The starting design is an antibody Fv modelled against a bacteriocin from a Lachnospiraceae bacterium.

Target sequence: MSEEKKVLNNEELASANGGYGEGSGFYMTVGNCNGSYLALRPQPLWDQYNEIARLYPGYQVFTYGAMQNGTGLNGTPCTYRYVNFNGIWGWANASFLY

Starting design: VH: QVQLQESGPGLVKPSETLSLTCTVSGGSIKSGRYEWGWIRQPPGKGLEWIGSIFGTGFTFYNPSLKSRVTISVDTSKNQFSLKMNSMTAADTAVYYCARLDYLVLDEPIVLLVAAFAYWGQGTLVTVSS VL: QSALTQPPSVSGAPGQRVAISCTGSSANSGGISYVHWYQQLPRTAPKLLIYGKSNRASGVPDRFSGSQSGTSASLVITGLQPEDEADYFCQSLEPPSPYLVFGTGTKVTVL

Modelled complex:
């Protein structure tokens, strides 16, 4: 259990710019996960069975800055960032990225 | 083993709406861990991704087609569908449905990559008067 | 549509080696996505061949191998067989987006 929450569909976040971030991008670091890890997911949606990577504190991820509101643990609102880890793109709870 | 089968009309008149359905057997579309895609291929040409949907209803669309494409899921029938408005001759193509699987890249750690592991046979859609 | 550029055709005699390149646009090194490869035999659907730059899908013979360095990927067929005559497509993501993009396609001809 590592994550926080918000609900949105991807069309509401992406509609103004039509995209998932711009520019040359930047690295962020995975912060404290309360003894656990930050999951990378195919959707901005918490589901215990949809994890595509496990990001441990200190890991570096790359992003062009895109964020999207979605659903966290127990259906609570959560903001996700679209990030690359080791060649894999997915959504991670933005509150654990610094 | 999962199988995908496209169904729908093979002929569509210009300006009309294409409606295709992909029926999934041997696996569940309700699972949130698979992405279900539509891909097309004009005769003698390359592959173009149209869009994808998850069993949750979350969608991605090719931005060049987004204004006239809707992809939907019916979990009770284990199906997902494509509607494409305002068809023209340029839309004549074989239309495929496919499942994007998350495949193990590195076994000692959880690291999965997404690739289209299962494809339907394809259905030719011709746009003609 | 974004470009993953492939040569339109390559050819070789049976037993020979052929290589197919797949070149994406420039991208920040942190934003590079894995490349996958599909084989499309005449009048059939594509079939997953290589995923995650170098992993063979189930049932794919050892003579198919993949590699990737940065935005450039390569599919190599050694010991070319007549049944390898097909179209080959690479595929990746179009960053900064989750949009899927296929390469322009390469026809392999066995002489």
């Amino acid at each position: 259990m590592s994550e926080e929450k918000k609900v949105l569909n991807n069309e509401e976040l992406a509609s103004a710019n039509g995209g998932y971030g711009e520019g040359s991008g930047f690295y962020m670091t995975v912060g404290n996960c309360n003894g656990s890890y930050l999951a990378l997911r195919p959707q901005p949606l918490w589901d215990q069975y949809n994890e595509i990577a496990r990001l441990y504190p200190g890991y570096q991820v790359f992003t062009y800055g895109a964020m999207q509101n979605g659903t966290g643990l127990n259906g609570t609102p959560c903001t996700y960032r679209y990030v690359n880890f080791n060649g894999i793109w997915g959504w991670a709870n933005a509150s654990f990225l610094y | 083993q999962v199988q995908l089968q496209e169904s729908g009309p093979g002929l569509v008149k210009p300006s009309e709406t294409l409606s295709l359905t992909c029926t999934v057997s041997g696996g569940s579309i309700k699972s949130g861990r698979y992405e279900w895609g539509w891909i097309r291929q004009p005769p003698g040409k390359g592959l173009e991704w149209i869009g994808s949907i998850f069993g949750t209803g979350f969608t991605f669309y090719n931005p060049s087609l987004k204004s006239r494409v809707t992809i939907s899921v019916d979990t009770s029938k284990n199906q997902f569908s494509l509607k494409m408005n305002s068809m023209t001759a340029a839309d004549t193509a074989v239309y495929y449905c496919a499942r994007l699987d998350y495949l193990v890249l590195d076994e000692p750690i959880v690291l999965l990559v997404a690739a289209f592991a299962y494809w339907g046979q394809g259905t030719l859609v011709t746009v003609s008067s | 549509q974004s470009a993953l550029t492939q040569p339109p055709s390559v050819s070789g005699a049976p037993g020979q080696r052929v290589a197919i390149s797949c070149t994406g646009s420039s991208a920040n090194s942190g934003g590079i996505s894995y490349v996958h490869w599909y084989q499309q035999l005449p009048r059939t659907a594509p079939k997953l061949l290589i995923y995650g730059k170098s992993n063979r899908a189930s049932g794919v013979p050892d003579r198919f191998s993949g590699s990737q360095s940065g935005t450039s990927a390569s599919l190599v067929i050694t010991g070319l067989q007549p049944e390898d005559e097909a179209d080959y497509f690479c595929q990746s993501l179009e960053p900064p987006s989750p949009y899927l993009v296929f390469g322009t396609g390469t026809k392999v001809t066995v002489l």

Binder residues carry H: or L: for the heavy or light chain, numbered sequentially along each, and target residues have no prefix. CDR-H2 rests on P42, Q43 and P44, while CDR-H3 covers hydrophobic I52, F85 and I88. CDR-L1 hydrogen-bonds around N84 and W89, and CDR-L3 lies against Y20, Y64, Y82 and W89. However plausible, all structures and binding effects here are computed, not measured.

What does H:F58Y do by adding a hydroxyl to the ring resting on Q43 and P44? It brings a large predicted loss, and the start remains the current lead. No reliable pose emerges, so contacts cannot explain why.

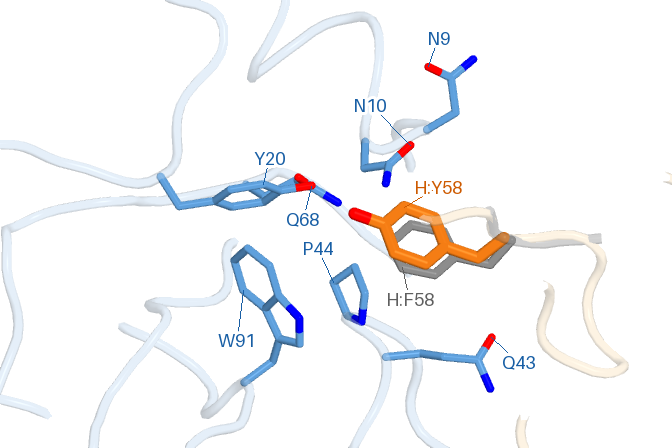
H:F58Y is overlaid on the earlier pose near Q43 and P44, with the old side chain gray, the new orange and target residues blue. In every panel, a dashed line is a polar contact in that particular model; some don't hold up in repeat predictions, and the text doesn't count them.

How about H:R33F/H:F58L/L:P98M, where the arginine grazes Y49, the phenylalanine meets Q43 and P44, and the proline touches Y20 and Y82? Predicted binding is sharply reduced, and the candidate is dropped. It has no dependable placement, and no single mutation can be blamed.

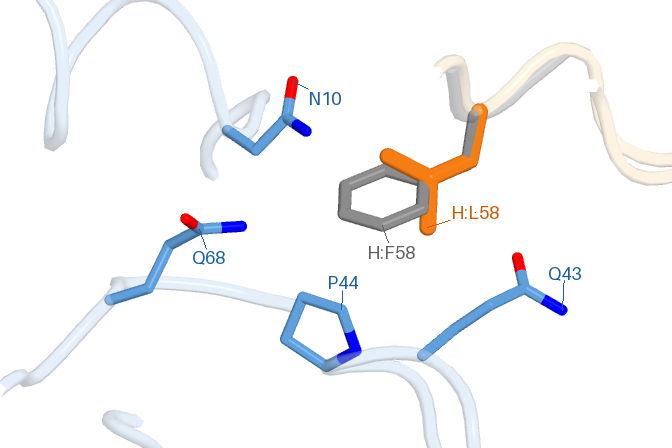
H:F58L is laid onto the earlier pose beside Q43 and P44.

H:F54 lies against P42 and Q43, while H:Y61 brushes E11 and L:S29 brushes Y27. What follows from H:F54G/H:Y61H/L:S29P? The predicted loss is large, so the start stays. The pose is uncertain, though removing a packing ring or constraining a loop with proline could contribute.

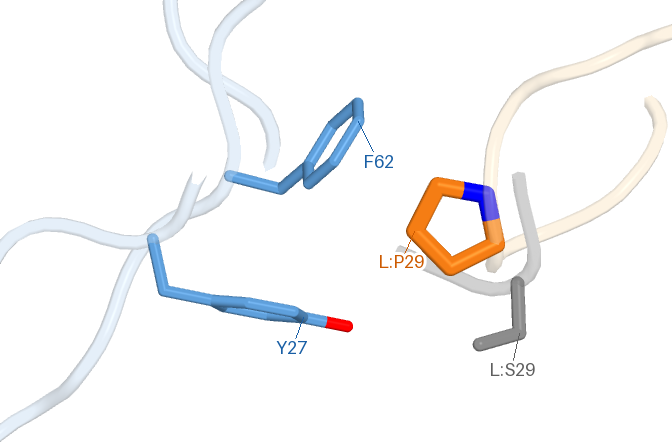
L:S29P is shown with Y27 and F62.

What if H:F60Y adds a hydroxyl to a CDR-H2 ring that only skims N10, Y20 and P42? Predicted binding is improved, and this becomes the current lead. The tyrosine hydrogen-bonds to W91 and the P42 backbone, probably anchoring a ring that had little to hold.

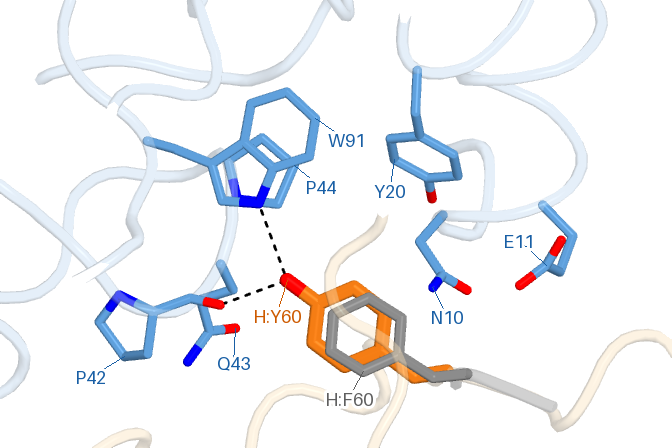
H:F60Y appears among N10, Y20, P42 and W91.

H:T56 hydrogen-bonds to Q43 and leans on L45, and H:F58 now touches N10, Q43 and P44. How does H:T56S/H:F58Y fare? It is predicted to weaken binding and is set aside. Serine keeps the Q43 bond but loses L45, and tyrosine bonds to N10 and Q68. Elsewhere, H:G32 loses its bond to Q43 and L:Y99 leaves Y20, so the losses may outweigh the new bonds.

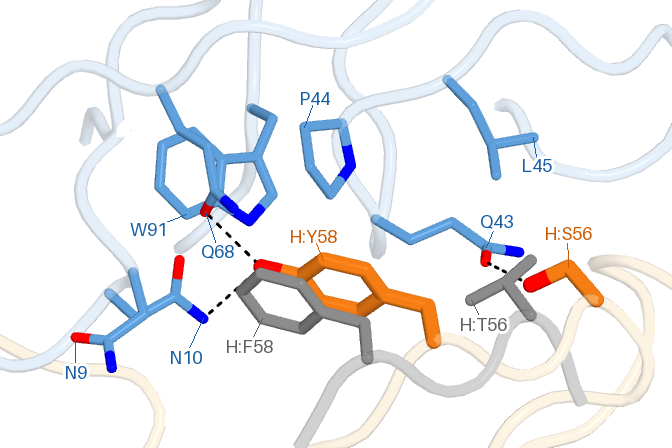
H:T56S/H:F58Y is shown with N10, Q43, L45 and Q68.

And H:F58Y/L:P96R, changing that same ring along with a CDR-L3 proline that sits against G21 and Y64? This gives a predicted gain, and both mutations join the current lead. Tyrosine contacts V7, Q43 and P44 and bonds to Q68. Arginine keeps Y64 and bonds to the G21 and G23 backbones, while the L:S97 backbone gains a bond to Y82. Arginine's reach toward backbone carbonyls plausibly helps, but its effect is not isolated.

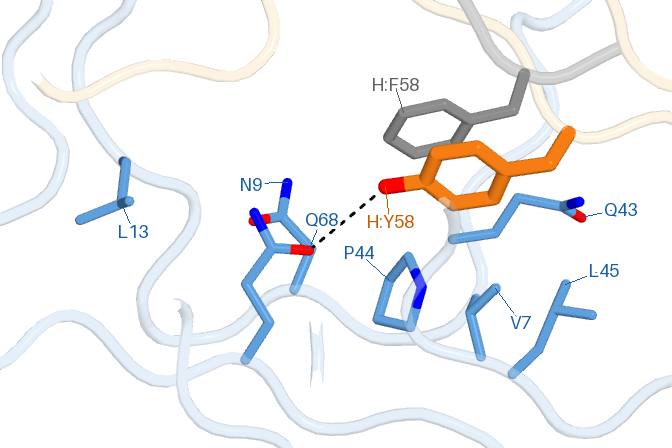
H:F58Y is drawn with V7, Q43, P44 and Q68.

H:Y61 now has no lasting contact, H:L112 packs and pairs backbones with I52, and L:R96 holds G21, G23 and Y64. What comes of H:Y61M/H:L112F/L:R96Y? A large predicted loss leaves the current lead in place. The binder shifts, none of the new residues engages steadily, and the bond from H:Y58 to Q68 goes. The added rings may fit poorly.

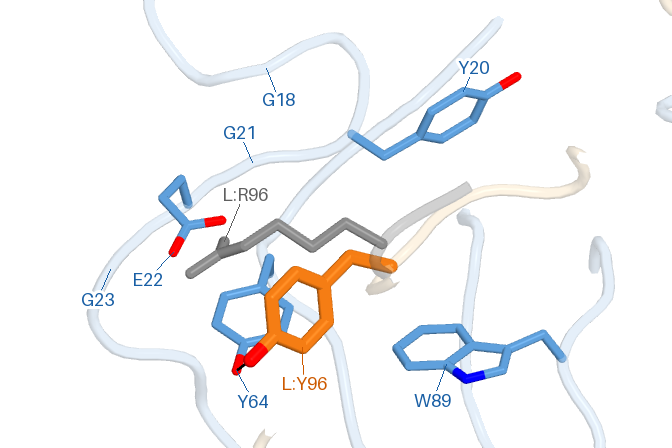
L:R96Y is shown near G21, G23 and Y64.

What happens with H:R33H/H:Y58V, given that the arginine lies on Y49 and the tyrosine engages V7, Q43, P44 and Q68? Predicted binding is greatly reduced, and neither is kept. In a shifted pose, histidine finds no stable partner and valine merely grazes P57. The shorter side chains probably cannot span the same gaps.

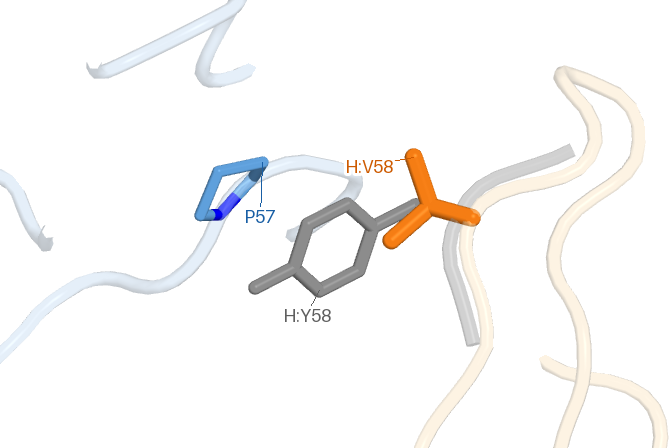
H:Y58V appears near P57, with the old binder laid onto the new pose.

H:S31 lightly touches Y49, while H:Y102 in CDR-H3 covers P42 and I52. Where does H:S31M/H:Y102Q take us? It is predicted to weaken binding severely and is discarded. No trustworthy pose results; polar glutamine may be a poor substitute for a ring on this nonpolar patch, though methionine could also matter.

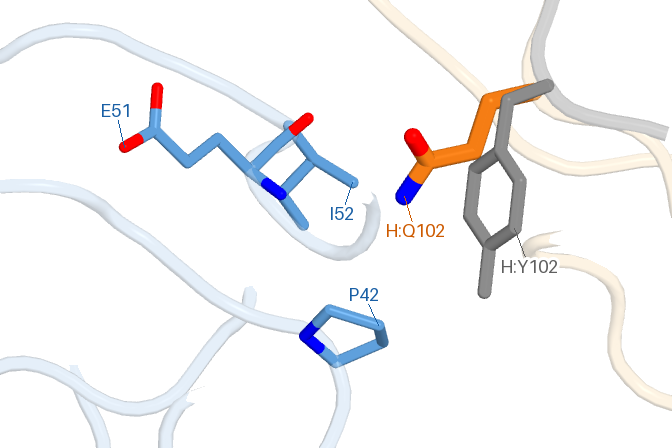
H:Y102Q is overlaid on the earlier pose by P42, E51 and I52.

What about H:T56S/H:Y61L, altering the threonine on Q43 and L45 and a tyrosine with no steady partner? Predicted binding is essentially unchanged, and the current lead stands. Serine retains the Q43 bond without the L45 contact, leucine stays unengaged, and L:R96 loses its G21 bond. Threonine's methyl group seems dispensable here.

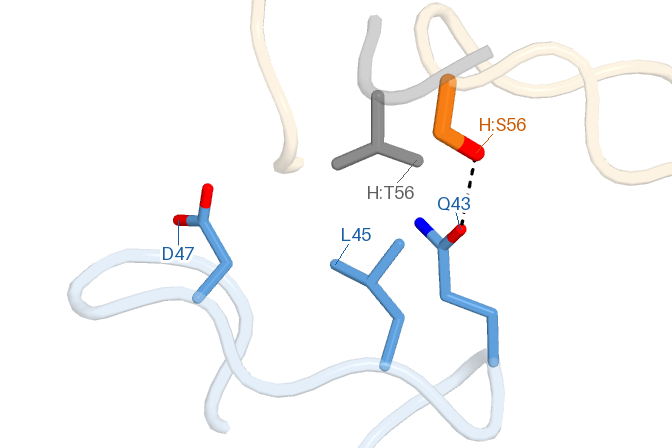
H:T56S is drawn with Q43, L45 and D47.

H:G32 skims Q43 and D47, the L:I32 backbone bonds to N84, and L:P98 rests on Y20 and Y82. What does H:G32A/L:I32G/L:P98I do? It is predicted to strengthen binding and becomes the current lead. The pose shifts: alanine meets D47, the glycine backbone bonds to N84 and W89, and isoleucine nestles against Y82 and W91. L:P95 gains Y64 and W89, although L:N28 releases S24 and F62 and L:S97 loses its Y82 bond. Better packing on the aromatic surface may explain the gain, which belongs to the three mutations jointly.

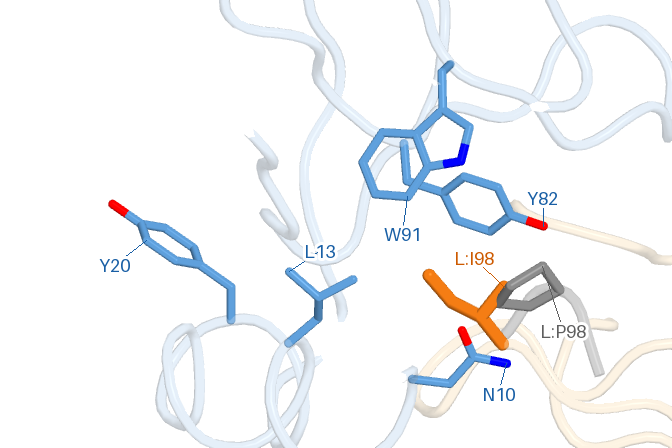
L:P98I is shown among Y20, Y82 and W91.

What does L:R96Y do alone, replacing the arginine that bonds to the G23 backbone and lies along Y64? The predicted loss is large, so arginine stays. No credible pose is found, which suggests that a rigid, neutral ring cannot replace this flexible, charged hydrogen-bond donor.

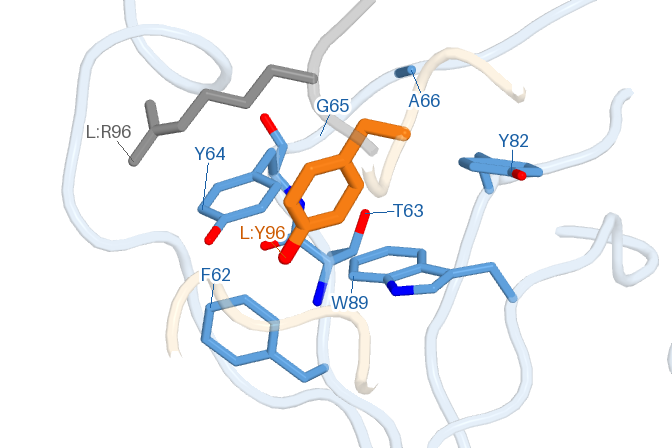
L:R96Y is laid onto the earlier pose near Y64, Y82 and W89.

With H:Y102 on P42 and I52, and L:S97 just reaching A14, how does H:Y102W/L:S97R compare? Predicted binding is about the same, and the candidate is not adopted. Tryptophan keeps both contacts, and arginine forms a salt bridge with E11 and touches Y20, while H:T56 loses L45. The cost of stripping water from the charges may offset their pairing.

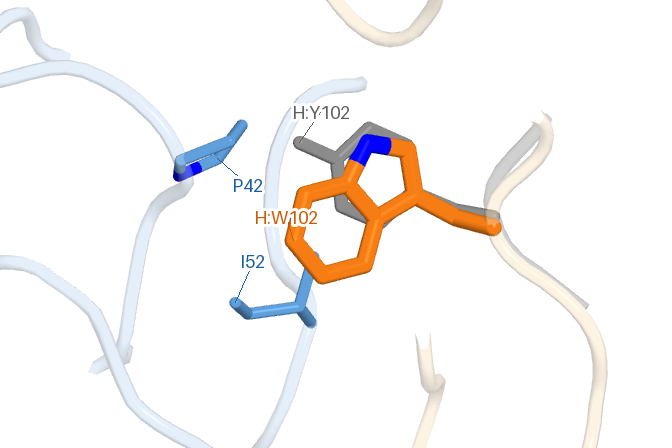
H:Y102W appears with P42 and I52.

What of H:Y58E/H:L112V, at the tyrosine engaging Q43, P44 and Q68 and the leucine paired with I52? Predicted binding is much reduced, and the current lead is retained. Valine preserves the I52 contacts, but glutamate touches only Q43, H:T56 leaves L45, and H:Y60 loses its P42 bond. That points to the missing ring, without proving it responsible.

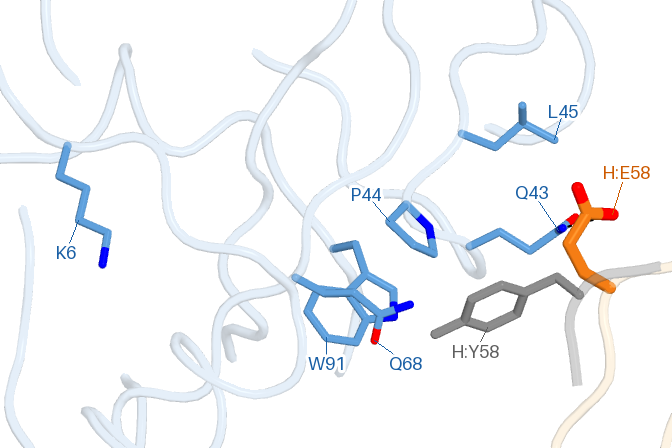
H:Y58E is shown with Q43, P44 and Q68.

H:Y60 bonds to P42 and W91, H:L111 sits on F85 and I88, and the L:G31 backbone bonds to W89. What results from H:Y60L/H:L111P/L:G31T? There is a predicted loss, and none is carried forward. The binder moves, leaving leucine without a steady partner, proline on A53 and threonine on F62. Backbone bonds from H:L112 to I52 and L:G32 to W89 also vanish, and the new packing probably cannot repay the lost bonds.

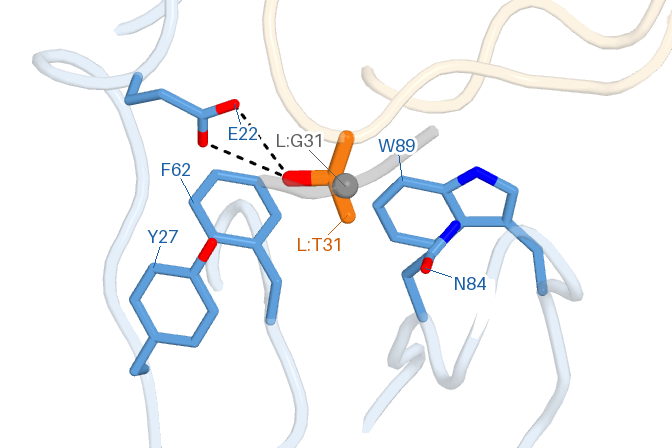
L:G31T is drawn with F62, N84 and W89.

The best design overall is therefore H:G32A/H:F58Y/H:F60Y/L:I32G/L:P96R/L:P98I, with a large predicted gain over the start and a confidently modelled interface.

Final design: VH: QVQLQESGPGLVKPSETLSLTCTVSGGSIKSARYEWGWIRQPPGKGLEWIGSIFGTGYTYYNPSLKSRVTISVDTSKNQFSLKMNSMTAADTAVYYCARLDYLVLDEPIVLLVAAFAYWGQGTLVTVSS VL: QSALTQPPSVSGAPGQRVAISCTGSSANSGGGSYVHWYQQLPRTAPKLLIYGKSNRASGVPDRFSGSQSGTSASLVITGLQPEDEADYFCQSLEPRSIYLVFGTGTKVTVL

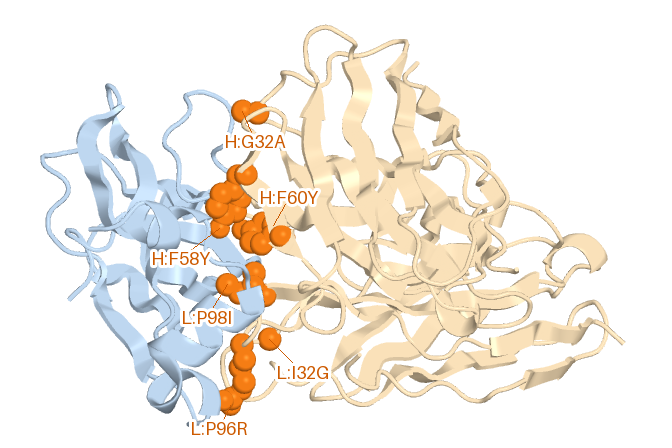
The whole final complex shows the target in pale blue, the binder in pale orange and side chains differing from the start as orange spheres.

So what does this target want? Around P42 to P44, the predictions favor aromatic side chains at H:54, H:58, H:60 and H:102. The clearest case is H:Y60, whose hydroxyl reaches the P42 backbone and W91. Tyrosine at H:58 depends on context, entering successfully only alongside L:R96 with H:Y60 already present. A small hydroxyl residue at H:56 serves Q43, and H:102 appears to accept tryptophan.

Elsewhere, the favored design lays aliphatic CDR-H3 residues on I52, F85 and I88, pairs the H:L112 backbone with I52, and bonds the CDR-L1 backbone to N84 and W89. It has arginine at L:96 for G23 and Y64, and combines small residues at H:32 and L:32 with isoleucine at L:98 against Y82 and W91. The predictions argue against tyrosine at L:96 and against combinations that remove any of those four heavy-chain rings.